The target was glutathione peroxidase.

Target sequence: MAVKSVHDFTVKNAKGEDVDLSIYKGKTLLIVNVASQCGLTNSNYTELSKLYENYKEKDFEILAFPCNQFGGQEPGDNEQIVEFACTRFKAEYPIFDKIDVNGNNAAPLYKFLKSSKGGFLGSSIKWNFSKFMVDKDGNVVDRYAPTTSPMSIEKDLKKLLGVS

Starting nanobody, numbered sequentially along the chain: QVQLVESGGGLVQAGGSLRLSCAASGSISKFFAMGWYRQAPGKQREVVATSIGPDITDYADSVKGRFTISRDNDKNTVDLQMNNLKPEDTADYYCRADEQISPSDYLGYWGQGTQVTVSS

Structure prediction before any mutation:
Amino acid sequence: MAVKSVHDFTVKNAKGEDVDLSIYKGKTLLIVNVASQCGLTNSNYTELSKLYENYKEKDFEILAFPCNQFGGQEPGDNEQIVEFACTRFKAEYPIFDKIDVNGNNAAPLYKFLKSSKGGFLGSSIKWNFSKFMVDKDGNVVDRYAPTTSPMSIEKDLKKLLGVS
Amino acid sequence: QVQLVESGGGLVQAGGSLRLSCAASGSISKFFAMGWYRQAPGKQREVVATSIGPDITDYADSVKGRFTISRDNDKNTVDLQMNNLKPEDTADYYCRADEQISPSDYLGYWGQGTQVTVSS
């Protein structure tokens, strides 16, 4: 059976434990590759926390995946990454194991995301804080560039959640 | 309307350098992203370098450390500095720019290309 949904993937959490993404059935997801030492870090983490606070009770989840492939801007281990995001920005959404998003060793989830929704200048992830919107059935419905702020996509999120 | 014109190509010996330039005409509005692609004879076009902001650049593994992309929004140009050139870098080089139409939609434009030949 061909993979047709985000829910068909298993990923590792920050402690290295398997997480079957089928647990997110029925939730709208924003999937973001993150980094702690990027010029976009403060604004993105601030707005991700604001977006999460506004919609976490409305069947919404943020799945954050640290990635060191862009400028080496995520060199820390999972504990350091989680501490930074949680302490500085109140990140209450899941932050997963650090992964690759491009190349032969890209996480299978990211190979699926990229094949499901193209972006600018081709399908590869172009920088830290690239974003994918996933509907409640696990379909990738939109993709946003690094420089597209989390709050600027709020209108699209509200439509998927069925709120005004 | 947007037209992209490349320049700076030519013949160079291995180990040498070239600087490619791409000028966008007919628009001063901000391109969301600009980049350089290349296509060797009989091969598919591949990304070489991309830029979406002042410090947001990415490179193909084969050119990291040798090529540098830079943008000048005032002149509406994007350049590719190519150092330590190798015969494998021989290709037609194409400028590409993407205009953002909505948060998740883009319109891309291609230049006509400029030939780079690296002799051993």
């Amino acid at each position: 059976m061909a993979v047709k949904s985000v829910h068909d993937f298993t990923v590792k959490n920050a402690k290295g434990e398997d997480v079957d993404l089928s647990i997110y059935k029925g939730k709208t997801l924003l999937i973001v590759n993150v980094a702690s030492q990027c010029g976009l870090t403060n604004s993105n983490y601030t707005e991700l926390s604001k977006l999460y606070e506004n919609y976490k009770e409305k069947d919404f989840e943020i799945l954050a995946f640290p990635c060191n492939q862009f400028g080496g801007q995520e060199p820390g281990d999972n504990e350091q990454i989680v501490e930074f995001a949680c302490t500085r920005f109140k990140a209450e959404y899941p932050i997963f194991d650090k992964i690759d998003v491009n190349g032969n060793n890209a996480a299978p989830l990211y190979k699926f995301l990229k094949s499901s929704k193209g972006g600018f200048l081709g399908s590869s992830i172009k920088w830290n804080f690239s974003k994918f919107m996933v509907d409640k059935d696990g379909n990738v419905v939109d993709r946003y560039a690094p420089t597209t702020s989390p709050m600027s996509i709020e209108k699209d999120l509200k439509k998927l959640l069925g709120v005004s | 309307q947007v037209q992209l014109v490349e320049s700076g190509g030519g013949l160079v010996q291995a180990g040498g350098s070239l600087r490619l330039s791409c000028a966008a005409s007919g628009s001063i509005s901000k391109f969301f992203a600009m980049g350089w692609y290349r296509q060797a004879p009989g091969k598919q076009r591949e990304v070489v370098a991309t830029s979406i902001g002042p410090d947001i650049t990415d490179y193909a593994d084969s050119v990291k450390g040798r090529f540098t992309i830079s943008r000048d929004n005032d002149k509406n140009t994007v350049d590719l500095q190519m150092n330590n050139l190798k015969p494998e870098d021989t290709a037609d080089y194409y400028c590409r720019a993407d205009e953002q139409i909505s948060p998740s939609d883009y319109l891309g434009y291609w230049g006509q290309g400029t030939q780079v030949t690296v002799s051993s």

Nothing was tested at the bench, so all structures and binding effects here are a model's predictions.

The first step put valine in place of the binder's Ala33 (CDR1), which lay against the target's Phe120 and Leu121, and lysine in place of Ile56 (CDR2), which touched the target's Leu40 and Trp127. The pair was predicted to diminish binding, so the starting design stayed the current lead. No reliable pose emerged. Valine may have crowded its site, or lysine's charge may have suited its hydrophobic neighbours poorly.

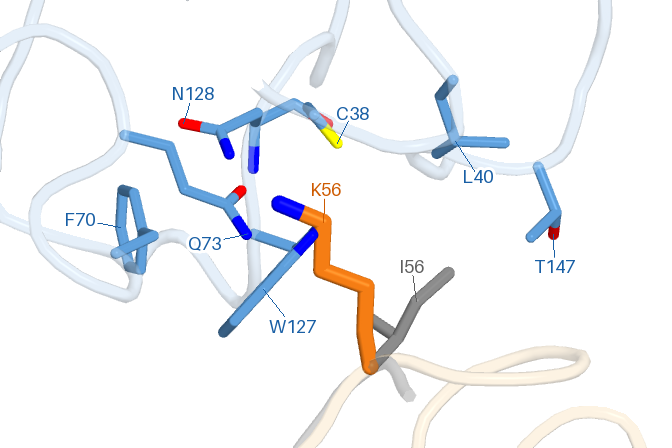
Lysine in place of Ile56, overlaid on the earlier pose near the target's Leu40 and Trp127, with the old side chain gray, the new one orange and target residues blue. These views use one predicted model apiece and draw its polar contacts as dashes; some don't hold up in repeat predictions, and the text doesn't count them.

Next came histidine in place of the binder's Ile52 (CDR2), which met the target's Phe120 and Pro146, and valine in place of Tyr106 (CDR3), which covered the target's Gly119 and Phe120. By the model, this variant was less likely to bind, and it was dropped. Its placement was uncertain, but both swaps altered partners of Phe120, one adding polarity and the other removing an aromatic ring.

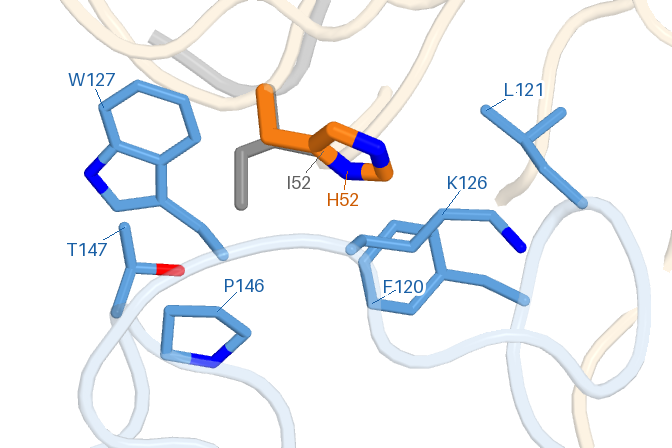
Histidine in place of Ile52, overlaid on the earlier pose beside the target's Phe120 and Pro146.

The third step gave the binder isoleucine in place of Gly35 (CDR1), methionine in place of Ile52 and histidine in place of Asp98 (CDR3). Gly35 had grazed the target's Leu121, Ile52 had touched Phe120 and Pro146, and Asp98 had contacted Phe120 and Leu121 while hydrogen-bonding to the Leu121 backbone. Predicted binding diminished, and the current lead stood. The model could not settle on a pose; added bulk around Leu121 or loss of the hydrogen bond could have been responsible.

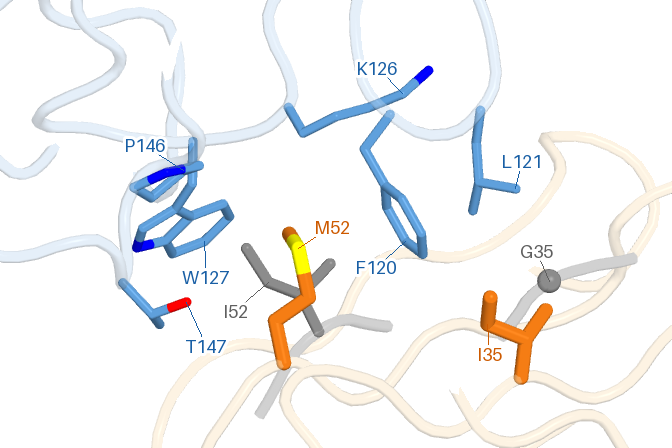
Methionine in place of Ile52 and isoleucine in place of Gly35, near the target's Phe120, Leu121 and Pro146.

Proline in place of the binder's Ile56, the contact for the target's Leu40 and Trp127, was then paired with arginine in place of Tyr106, the contact for Gly119 and Phe120. These swaps were predicted to diminish binding and were discarded. With no dependable pose, one could only suspect that proline distorted CDR2 or that arginine was a poor substitute for a flat ring.

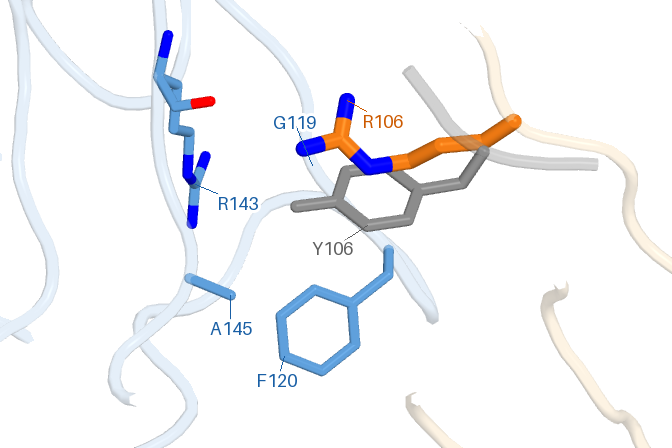
Arginine in place of Tyr106, overlaid on the earlier pose near the target's Gly119, Phe120 and Arg143.

The fifth step tried tyrosine in place of the binder's Asp58 (CDR2), which touched the target's Phe70, and isoleucine in place of Asp98, which held the target's Leu121 backbone. The model rated the variant less likely to bind, leaving the current lead unchanged. It offered no trustworthy pose. Isoleucine's side chain cannot hydrogen-bond, so an anchor may have been lost, although tyrosine's bulk could also have mattered.

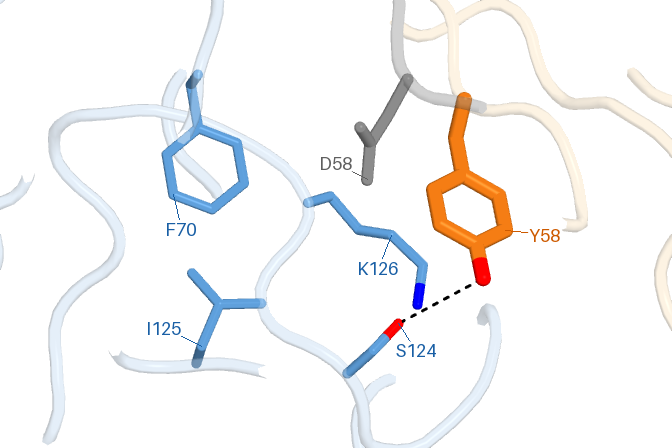
Tyrosine in place of Asp58, near the target's Phe70 and Lys126.

The sixth step introduced valine in place of the binder's Met34 (CDR1), which only brushed the target's Leu121, and proline in place of Ile52, which rested on Phe120 and Pro146. Together they were predicted to boost binding, and this design became the current lead. Val34 remained marginal to the interface, while Pro52 kept the target's Phe120 and exchanged Pro146 for Lys126. Proline may have steadied CDR2 in a useful shape, though neither swap was tried alone.

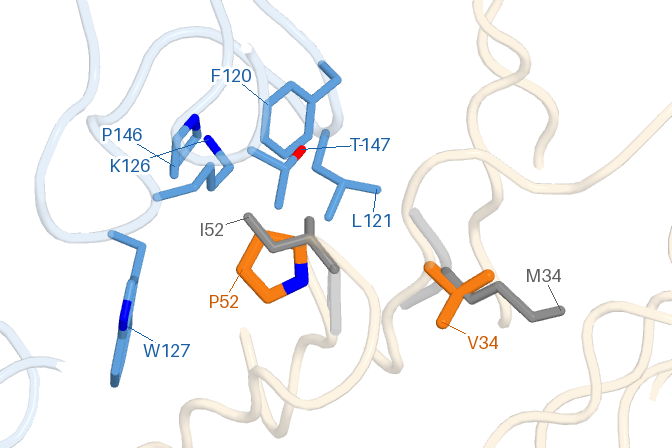
Proline in place of Ile52 and valine in place of Met34, near the target's Phe120, Leu121 and Lys126.

Valine in place of the binder's Pro52, which touched the target's Phe120 and Lys126, came next, with aspartate in place of Ser104 (CDR3). That serine had hydrogen-bonded to the target's Asp142 and leaned on Tyr144. Predicted binding diminished sharply, and neither swap was kept. The pose was unresolved, but aspartate would plausibly have repelled Asp142, and valine lacked proline's backbone constraint.

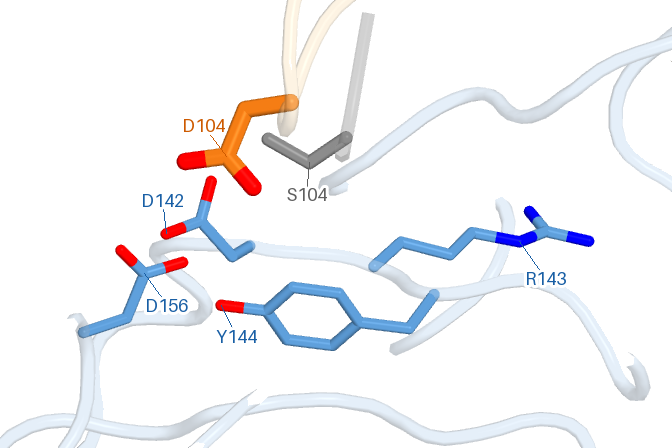
Aspartate in place of Ser104, overlaid on the earlier pose beside the target's Asp142 and Tyr144.

The eighth step placed glutamate in place of the binder's Ala33, next to the target's Phe120 and Leu121, and valine in place of Gly53 (CDR2), which skimmed the target's Thr147. This design was much less likely to bind, by the model, and was set aside. No convincing complex formed. Like valine earlier, glutamate may have been too large for position 33, and losing Gly53 could have strained the loop.

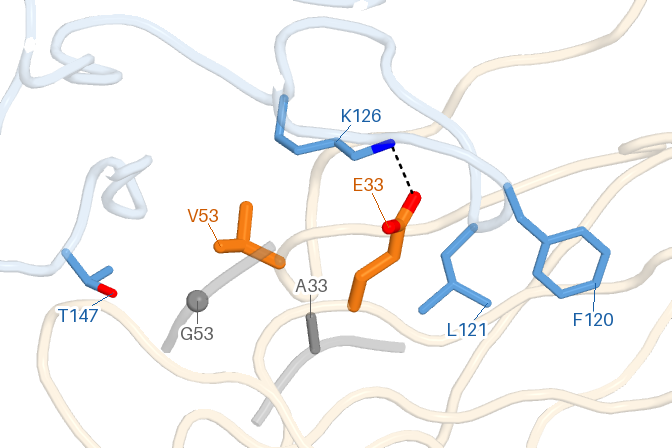
Glutamate in place of Ala33 and valine in place of Gly53, near the target's Phe120, Leu121 and Thr147.

The binder then received isoleucine in place of Val34, phenylalanine in place of Asp58 and serine in place of Arg96 (CDR3). Val34 had grazed the target's Leu121, Asp58 now touched Trp127, and Arg96 had lain against Leu121. The trio was predicted to diminish binding greatly, so the current lead held. Without a reliable pose the cause stayed open, though serine probably could not reach Leu121 as arginine had.

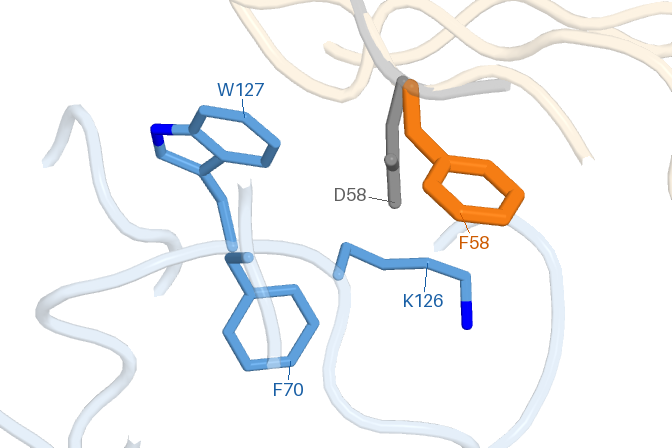
Phenylalanine in place of Asp58, overlaid on the earlier pose near the target's Phe70, Lys126 and Trp127.

The tenth step combined asparagine in place of the binder's Asp58, phenylalanine in place of Ser104 and isoleucine in place of Tyr106. The old residues had met the target at Trp127, at Asp142 and Tyr144, and at Gly119 and Phe120, respectively. The model judged binding far less likely, and the swaps were abandoned. It found no firm pose, perhaps because CDR3 gave up both a hydrogen-bonding hydroxyl at 104 and a ring at 106.

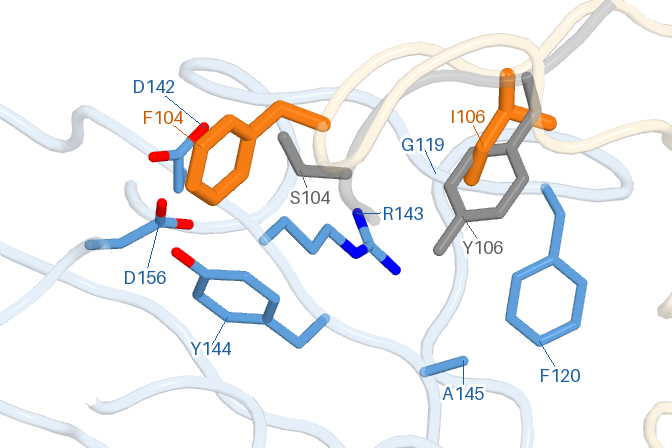
Phenylalanine in place of Ser104 and isoleucine in place of Tyr106, overlaid on the earlier pose near the target's Phe120, Asp142 and Tyr144.

Serine in place of the binder's Asp58, beside the target's Trp127, was next tried with arginine in place of Ser104, the partner of the target's Asp142 and Tyr144. A steep fall in predicted binding left the current lead as it was. The pose was again uncertain. Although arginine complements Asp142 in charge, the site may have needed something as small as serine; the swap at 58 could equally have contributed.

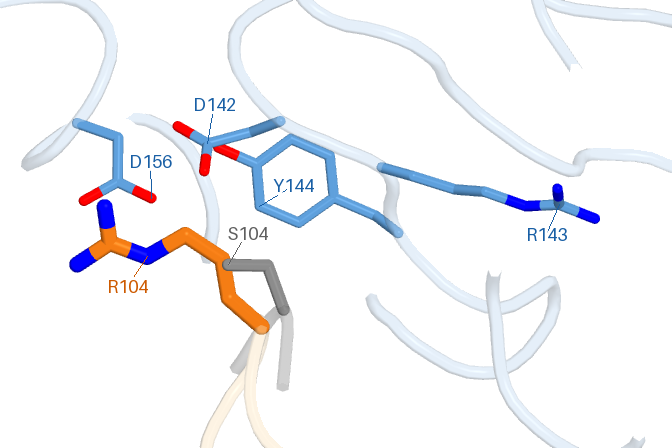
Arginine in place of Ser104, near the target's Asp142, Tyr144 and Asp156.

The twelfth step used glutamine in place of the binder's Thr57 (CDR2), at the fringe of the target's Trp127, and leucine in place of Pro103 (CDR3), which sat on the target's Tyr144. By the model, the result was more likely to bind, and it took over as the current lead. Gln57 stayed peripheral, whereas Leu103 kept the target's Tyr144 and also reached Thr148. That broader nonpolar contact was a plausible reason, though it was not isolated.

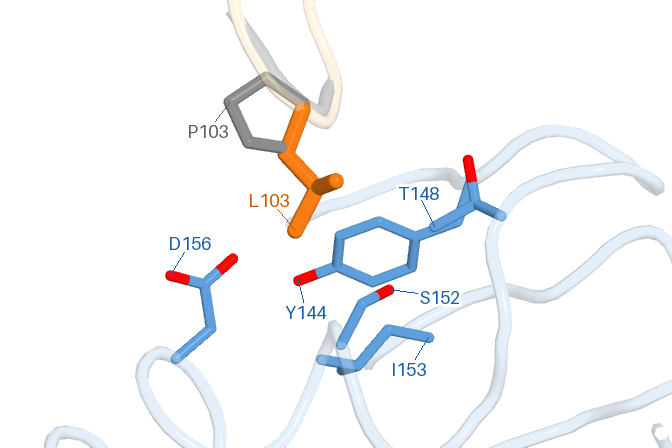
Leucine in place of Pro103, near the target's Tyr144 and Thr148.

Isoleucine in place of the binder's Val34, which lightly touched the target's Leu121, was then joined by phenylalanine in place of Ile56, which rested on the target's Trp127. The combination was predicted to diminish binding markedly and was not retained. No credible pose was obtained, and either larger side chain might have disturbed the fit.

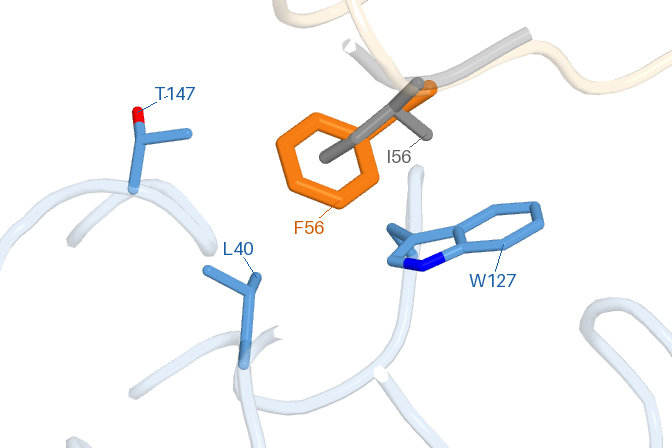
Phenylalanine in place of Ile56, near the target's Leu40, Trp127 and Thr147.

The fourteenth step paired phenylalanine in place of Ile56, the binder's contact with the target's Trp127, with alanine in place of Pro52, its contact with Phe120 and Lys126. Binding was far less likely, by the model, and the current lead remained. Phe56 touched the target's Leu40 and Thr147 instead of Trp127, Ala52 kept only Phe120, and the binder's unchanged Asp58 also lost Trp127. CDR2 had apparently slipped off Lys126 and Trp127, and the new contacts did not seem to compensate.

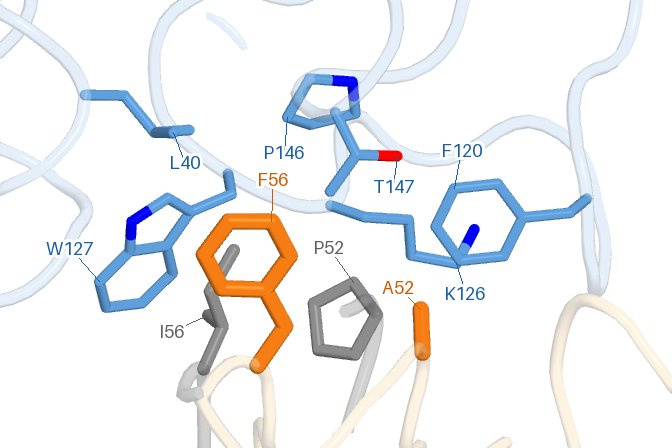
Phenylalanine in place of Ile56 and alanine in place of Pro52, near the target's Leu40, Phe120, Trp127 and Thr147.

Next were asparagine in place of the binder's Arg96, which flanked the target's Leu121, and tryptophan in place of Tyr106, which lay over the target's Gly119 and Phe120. Predicted binding diminished heavily, and both were discarded. The model could not place this variant with confidence. Asparagine, like serine, may have been too short, or tryptophan's double ring too wide.

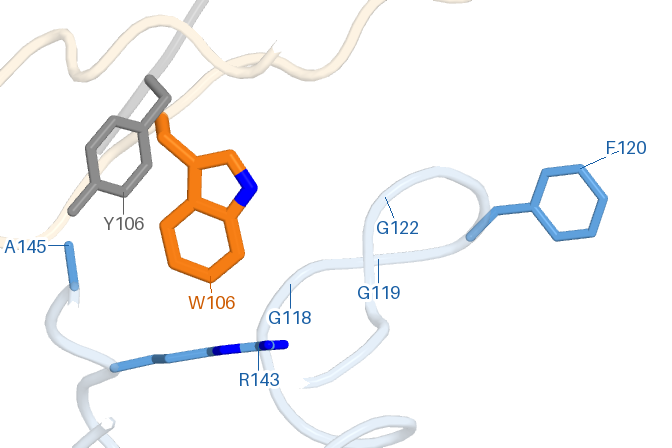
Tryptophan in place of Tyr106, near the target's Gly119, Phe120 and Arg143.

The sixteenth step brought isoleucine in place of the binder's Phe32 (CDR1), glycine in place of Ala33 and phenylalanine in place of Tyr106. All three old residues had touched the target's Phe120, and they had also met Ala145, Leu121 and Gly119, respectively. The set was predicted to boost binding and became the current lead. Ile32 and Phe106 kept their predecessors' contacts, while Gly33 only skimmed Phe120 and Leu121. The contacts did not explain the gain, though smaller side chains may have let the target's loop settle more comfortably.

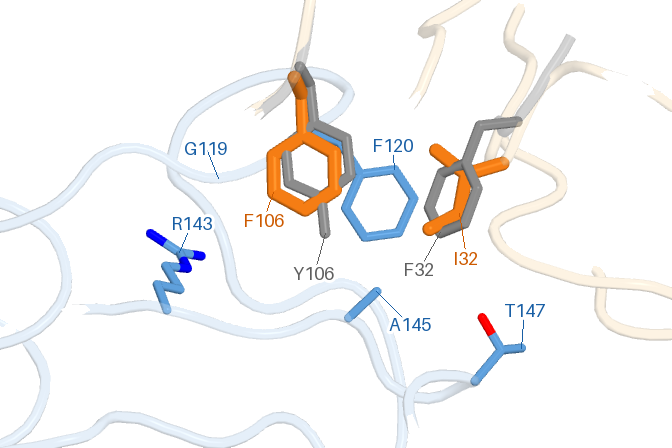
Phenylalanine in place of Tyr106 and isoleucine in place of Phe32, near the target's Gly119, Phe120 and Ala145.

That design was the best overall, carrying Ile32, Gly33, Val34, Pro52, Gln57, Leu103 and Phe106. By the model, it was far more likely to bind than the start, with a confidently predicted interface.

Final nanobody: QVQLVESGGGLVQAGGSLRLSCAASGSISKFIGVGWYRQAPGKQREVVATSPGPDIQDYADSVKGRFTISRDNDKNTVDLQMNNLKPEDTADYYCRADEQISLSDFLGYWGQGTQVTVSS

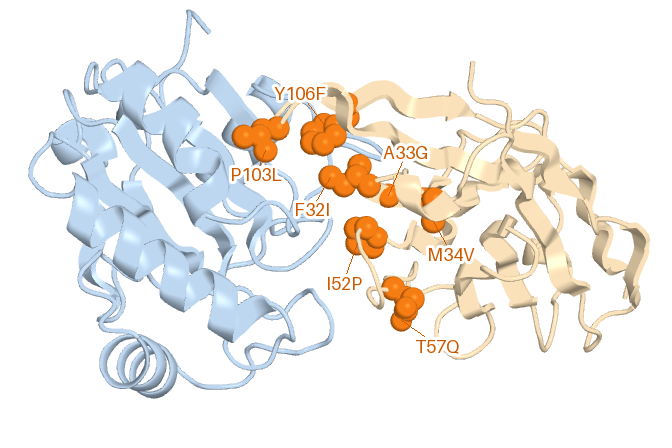
The whole final complex, with the target pale blue, the binder pale orange and side chains that differ from the start as orange spheres.

The predictions favored a binder that enclosed the target's hydrophobic Phe120 and Leu121. The binder's Ile32, Pro52 and Phe106 surrounded Phe120, Thr50 and the long Arg96 flanked Leu121, and framework Tyr37 and CDR3 Asp98 hydrogen-bonded to the Leu121 backbone. On one side, the binder's Ile56 and Asp58 held the target's Trp127. On the other, nonpolar Leu103 covered the target's Tyr144 and Thr148, small polar Ser104 hydrogen-bonded to Asp142, and the binder's Asp105 formed a salt bridge with the target's Lys117.

The model preferred a tiny residue at binder position 33, proline at 52 and a single six-membered aromatic ring at 106. It disfavored designs with bulk or charge at 33 or 104, a shorter side chain at 96, or replacements for Ile56, Asp58 or Asp98. Because swaps always came in groups, these preferences remained inferences about each position.